Engineer: The target is the tRNA threonylcarbamoyladenosine biosynthesis protein TsaE from a Candidatus Saccharibacteria bacterium.

Target sequence: MKQLIAKQLESLNQEQTINIAKSIGFKLQGGECIELIGDIGSGKTTFVRGLAKGAGSSDHISSPTFTISKIYETPNFKIAHFDFYRLHEAGMIDHEIEEAVHDKETVIVVEWSDIVQHVLPKERLTINISSTAENKRFMKFQTPENLSYLLESL

Starting minibinder: MTEKERNRAEAKRDLAGFERYVEKKRAGEEISEEDPREGARHFMAVFLYARNEDSEEAVEKLREQLKRLQ

This is the structural model for those sequences.
């Protein structure tokens, strides 16, 4: 049976959440798949901001509003950020995603993954974020062994 | 059937599903709440297949459908 590596952390405020995410973002090599699970307001998009900053992106990070995806640039790879929360708008698919299809080095980050979870790569980092108080978050990180380098700084 | 052949067959079905969603949108048909969810799932399945299998055919077909949504 393949063993998963798991870590649990508590974040006391938004700055700590961003810093935890930056530690993981700094370790990204390109091509990873990251699944973010949590209720609305749990801090998933804040976590994506930290990931992108840790990977060296200067892009403005926000939940896609009129599309299911956005692309962020880093010095070494792109980040394709999928968010399926606003499906009722039948939003336009961002044409920048066409470029990510050709590029295996693009990191895939998925919020609200329940729709697509079955098709996501088995080799992925899964992050569960739950709110424990107004600014406090409990986070559980799971990876297969070959992705454990993403969690080394935690 | 090999795993590669099964994955290709699944990708073809998902591409057809995405194509049906695109056609429904283009035709101005009434869109249910579930239609964009299934469209997103079909899109992601084809997207991941194209990347994982280095399928130029899947890439080109996906790009064609995305252009039709404009």

Analyst: All structures and binding outcomes here are computed, with nothing measured.

Engineer: Does Arg51→Lys hurt the binder's binding?

Analyst: No, predicted binding is essentially unchanged, so the starting design remains the template. Arg51, on the binder's second helix, hydrogen-bonds to the target backbone at Ala100, Asp103, Lys104 and Thr106. Lysine keeps only the Lys104 bond but still lies against Ile108, which apparently suffices.

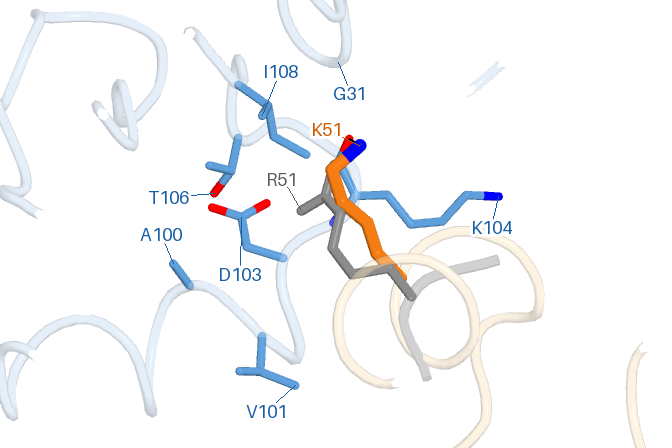
Arg51→Lys near target Lys104, Thr106 and Ile108, with the old side chain gray, the new one orange and target residues blue. Dashes in these pictures mark polar contacts in a single prediction; the discussion ignores those that don't recur across predictions.

Engineer: Rate Pro36→Lys/Val59→Lys/Leu66→Arg as a modification.

Analyst: Beneficial, by the prediction, and it becomes the template. Lys36 keeps proline's contact with target Leu87, and Lys59 keeps valine's with target Val101 and His102. On the third helix, Arg66 still touches target Ile93, adds Asp94 and His95, and forms a salt bridge with Glu98. That charge pairing plausibly helps, though no substitution is isolated.

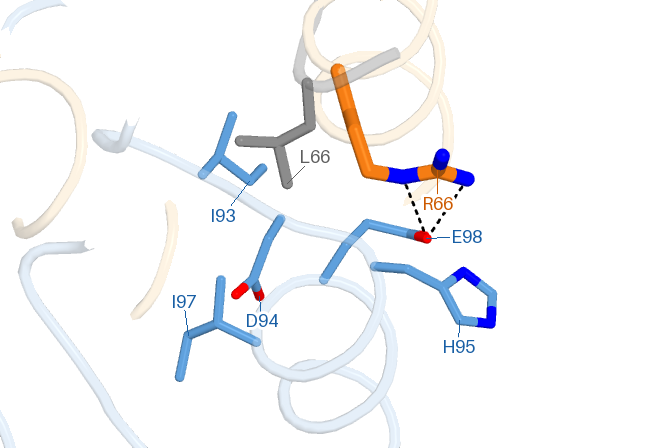
Leu66→Arg beside target Ile93, Asp94, His95 and Glu98.

Engineer: Might you tell me whether Leu62→Tyr makes this a weaker binder?

Analyst: Yes, much weaker in prediction, with no reliable bound arrangement. Leu62, on the third helix, only grazes target Ile93 and Val101. Tyrosine may be too bulky there or may disturb the binder's own packing.

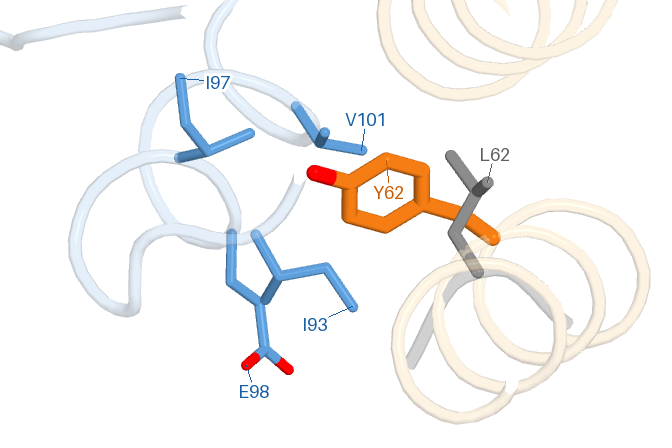
Leu62→Tyr near target Ile93, Ile97, Glu98 and Val101.

Engineer: Would Ala45→Phe/Arg51→Leu/Asn52→Ile hurt how it sticks?

Analyst: Yes, it's predicted to hurt badly, leaving the placement uncertain. Ala45 sits against target Val119, where phenylalanine may not fit, and leucine cannot make Arg51's hydrogen bonds to the target backbone. Asn52 has no consistent target contact to lose.

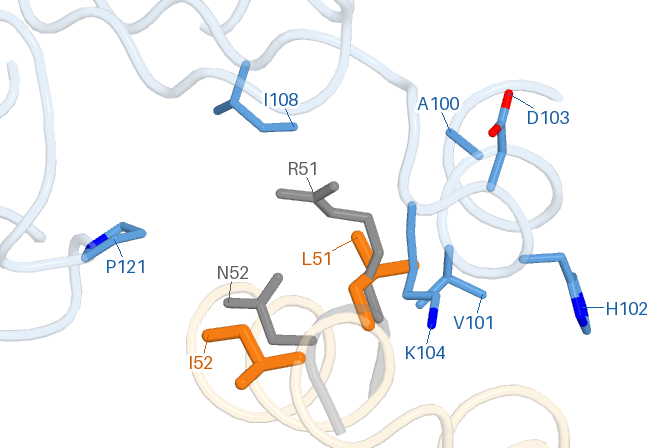
Arg51→Leu/Asn52→Ile overlaid on the template's pose, near target Val101, Lys104 and Pro121.

Engineer: Should I prioritize Arg37→His/Phe47→Ile/Ala50→Val?

Analyst: No, deprioritize it; predicted binding falls steeply and no convincing complex forms. In the template, Arg37 pairs with target Asp114, while Phe47 fills a hydrophobic patch of target Phe82, Ile97, Ala100, Val101 and Ile108. Histidine could lose the salt bridge and isoleucine underfill the patch. Ala50 only brushes target Val101.

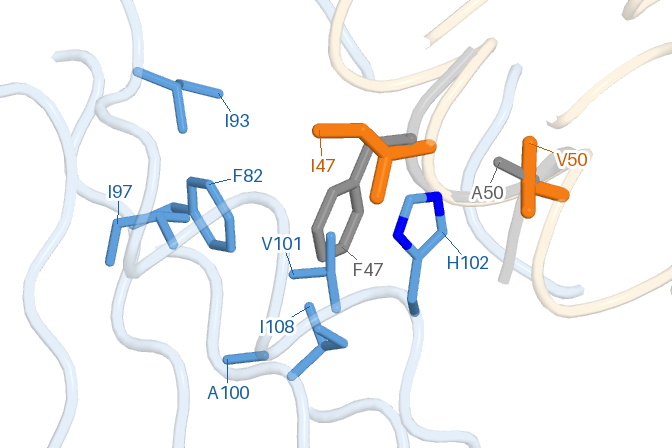
Phe47→Ile/Ala50→Val near target Phe82, Ile97, Val101 and Ile108.

Engineer: Does Ala40→Arg/Phe47→Gln/Lys59→His hurt binding?

Analyst: Yes, predicted binding suffers greatly, and the docking becomes unreliable. Ala40 nestles against target Phe84, Leu87 and Met92, an unpromising place for a long, charged side chain. Glutamine would bring polarity into Phe47's greasy patch, and histidine alters the contact with target Val101 and His102. Any of these could be responsible.

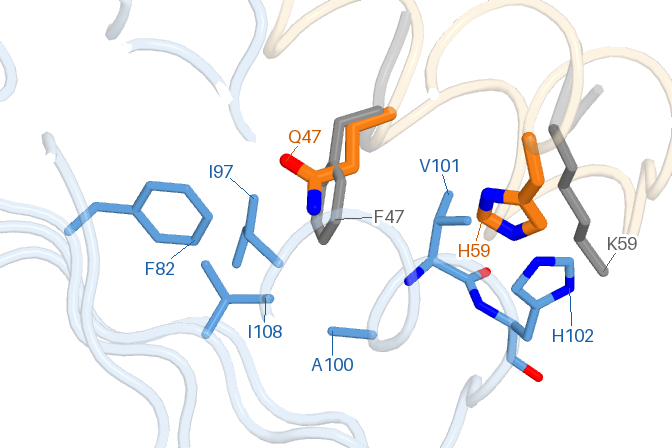
Phe47→Gln/Lys59→His overlaid on the template's pose, near target Phe82, Val101 and His102.

Engineer: How would you rate Tyr21→Arg/Met44→Leu/Lys59→Asp?

Analyst: Very harmful, most likely; no dependable complex is predicted. The template's Tyr21 rests on target Met92, and its Met44 reaches target Phe82, Phe84, Val116 and Val119. Leucine may fit that hollow poorly, and Asp59 would add negative charge near an already acidic target helix. Their effects can't be separated.

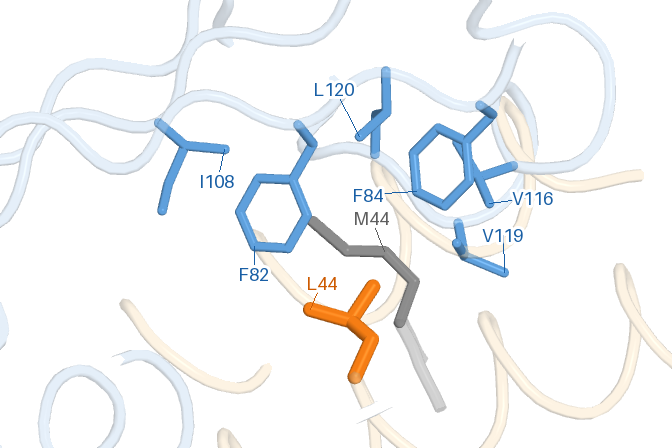
Met44→Leu overlaid on the template's pose, among target Phe82, Phe84, Val116 and Val119.

Engineer: I was wondering whether Leu69→Ser makes it a weaker binder.

Analyst: Not weaker, just about equivalent in prediction, so the template stays. Near the end of the third helix, leucine and serine alike only skim target Ile93, suggesting this position contributes little.

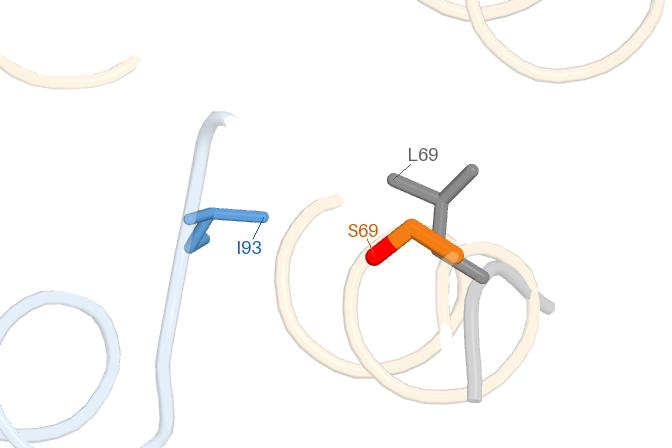
Leu69→Ser beside target Ile93.

Engineer: Would Lys25→Phe hurt how the binder sticks?

Analyst: No, it's predicted to help, and this design becomes the template. Lys25, on the first helix, hardly reaches target Glu89 and Ala90, whereas phenylalanine lies against both. The ring probably covers that loop better than a flexible, charged chain does.

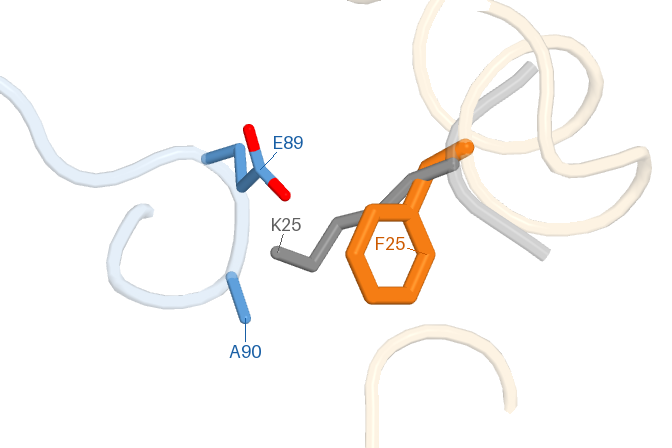
Lys25→Phe beside target Glu89 and Ala90.

Engineer: Should Arg51→Lys/Asn52→Asp/Arg66→Leu be a priority?

Analyst: No, predicted binding drops sharply. Lys51 keeps a hydrogen bond to target Thr106, but Asp52 loses the backbone hydrogen bond that Asn52 makes to target Lys104 in this template. Leu66 remains against target Ile93 without the Glu98 salt bridge. Since Lys51 alone was neutral earlier, I suspect the other substitutions.

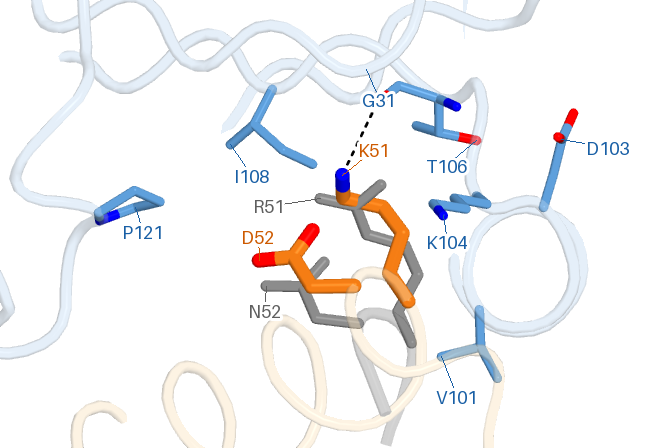
Arg51→Lys/Asn52→Asp near target Lys104, Thr106 and Pro121.

Engineer: Does Ile31→Met/Lys36→Leu/Arg66→Glu hurt binding?

Analyst: Yes, severely in the prediction, which finds no trustworthy binding position. The template's Ile31 touches target Glu89, while its Lys36 lies along target Leu87, His88 and Glu89 and hydrogen-bonds to the Leu87 backbone. Leucine's side chain cannot make that bond, and Glu66 would face target Asp94 and Glu98, probably replacing attraction with repulsion.

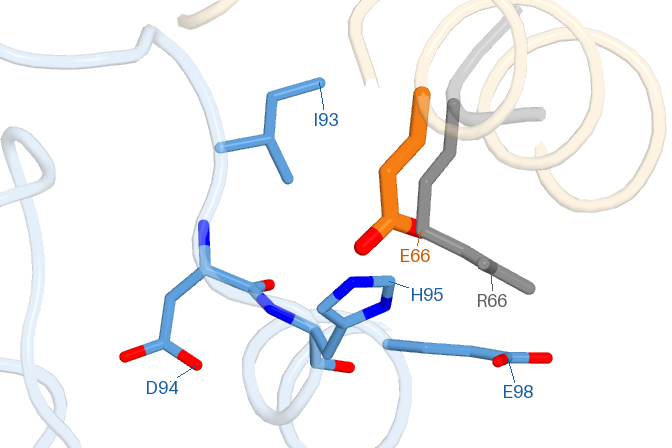
Arg66→Glu near target Asp94, His95 and Glu98.

Engineer: Rate Arg63→Lys for me.

Analyst: Harmful, according to the prediction. On the third helix, Arg63 forms a salt bridge with target Glu98; lysine keeps the contact but not the bridge, perhaps because its reach is shorter. Binder Phe18 and Ala40 also lose touch with target Met92.

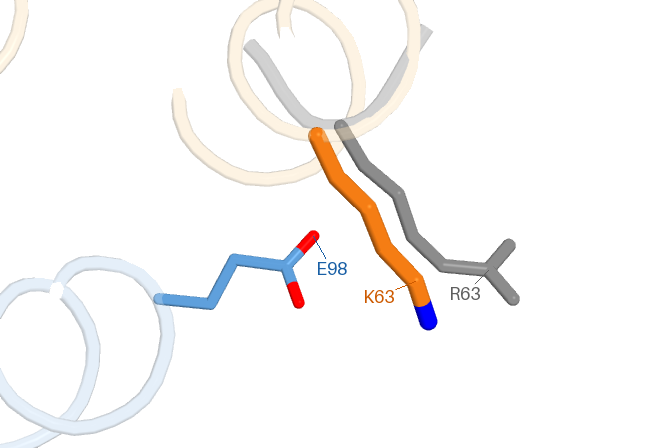
Arg63→Lys beside target Glu98.

Engineer: Could you tell me whether Phe18→Tyr/Arg63→Lys/Arg66→Lys weakens the binder?

Analyst: Yes, it's predicted to be far weaker, with no well-defined complex. Both arginines that bridge to target Glu98 are replaced, so positive charge alone may not suffice. Tyrosine also adds a hydroxyl where Phe18 meets target Met92, which could contribute.

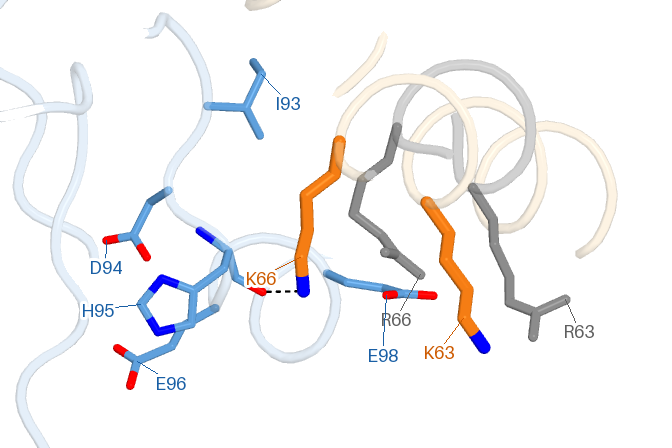
Arg66→Lys/Arg63→Lys near target Asp94, His95 and Glu98.

Engineer: Would Met44→Phe/Arg51→Lys/Arg63→Lys hurt how it sticks?

Analyst: No, predicted binding actually improves, making this the template. Phe44 keeps methionine's contacts with target Phe82, Phe84 and Val116, gives up Val119, and gains Ile108, Val110 and Leu120. Lys51 preserves the hydrogen bonds to target Lys104 and Thr106, while Lys63 again lacks the salt bridge. Separately, those lysines were neutral and harmful, so fuller packing by Phe44 is the likeliest explanation, although it is never tried alone.

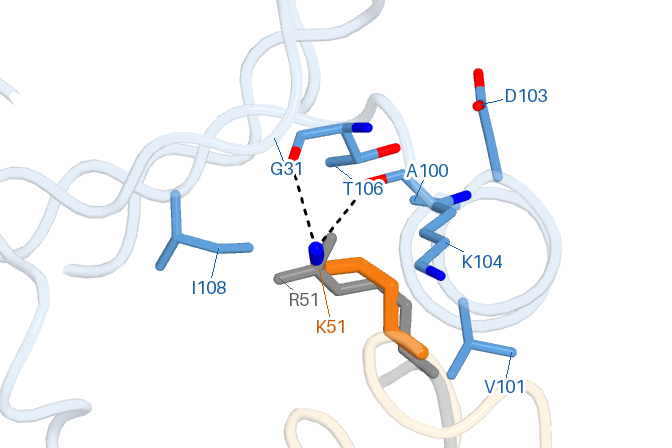
Arg51→Lys near target Val101, Asp103, Lys104 and Thr106.

Engineer: Should I prioritize Lys59→Val/Lys63→Arg/Arg66→Leu?

Analyst: No, predicted binding falls a long way. Val59 retains target Val101 and His102, but Arg63 hydrogen-bonds to target His102 instead of bridging to Glu98. Leu66 loses arginine's bonds to target His95 and Glu98. Both designs that restore Leu66 fare poorly, which suggests Arg66 matters, though each includes other substitutions.

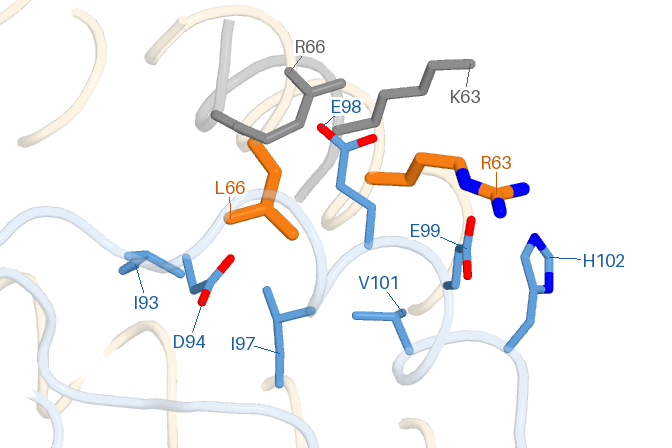
Arg66→Leu/Lys63→Arg near target Ile93, Glu98 and His102.

Engineer: Does Arg41→Lys/Lys51→Gln/Leu69→Phe hurt binding?

Analyst: Yes, it's predicted to hurt greatly, and the binder has no assured placement. Arg41 only skirts target Ile115, Val116 and Val119, and Leu69 now touches target Met92, where phenylalanine could crowd. Shorter, neutral glutamine may miss Lys51's hydrogen bonds to the target backbone, but the cause isn't isolated.

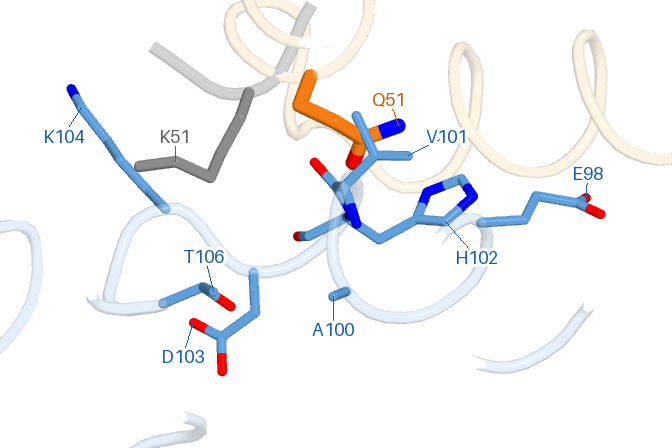
Lys51→Gln overlaid on the template's pose, near target Asp103, Lys104 and Thr106.

Engineer: Which design comes out best overall?

Analyst: The one carrying Lys25→Phe/Pro36→Lys/Met44→Phe/Arg51→Lys/Val59→Lys/Arg63→Lys/Leu66→Arg. It is predicted to bind far better than the starting design, with a confidently modelled interface.

Its sequence: MTEKERNRAEAKRDLAGFERYVEKFRAGEEISEEDKREGARHFFAVFLYAKNEDSEEAKEKLKEQRKRLQ

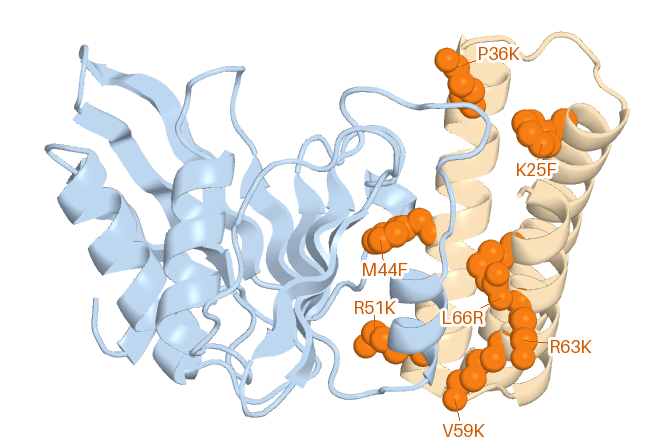
The final complex, with the target pale blue, the binder pale orange and side chains that differ from the start as orange spheres.

Engineer: So what does this target want from a binder?

Analyst: The predictions favor a hydrophobic center on the binder's second helix. Phe44 and Phe47 cover the target surface around Phe82, Phe84, Ile97, Val101 and Ile108, Phe43 meets target Met92 and Ile93, and alanines at 40 and 45 fit close alongside. Aromatic residues at binder positions 18, 21 and 25, together with Lys36, hold the target loop from Leu87 to Met92.

At the rim, they favor long, positive side chains: lysine or arginine at 51 for the target backbone around Lys104 and Thr106, and arginine at 66 for target Glu98. Lys63 remains in the best design, but the direct comparison prefers arginine. Position 69 tolerates serine.

They argue against tyrosine at 62. Less certainly, since these come in combinations, they disfavor smaller or polar residues at 47, bulk at 40 or 45, neutral residues at 51 or 66, and acidic residues facing the target's Asp94 and Glu98.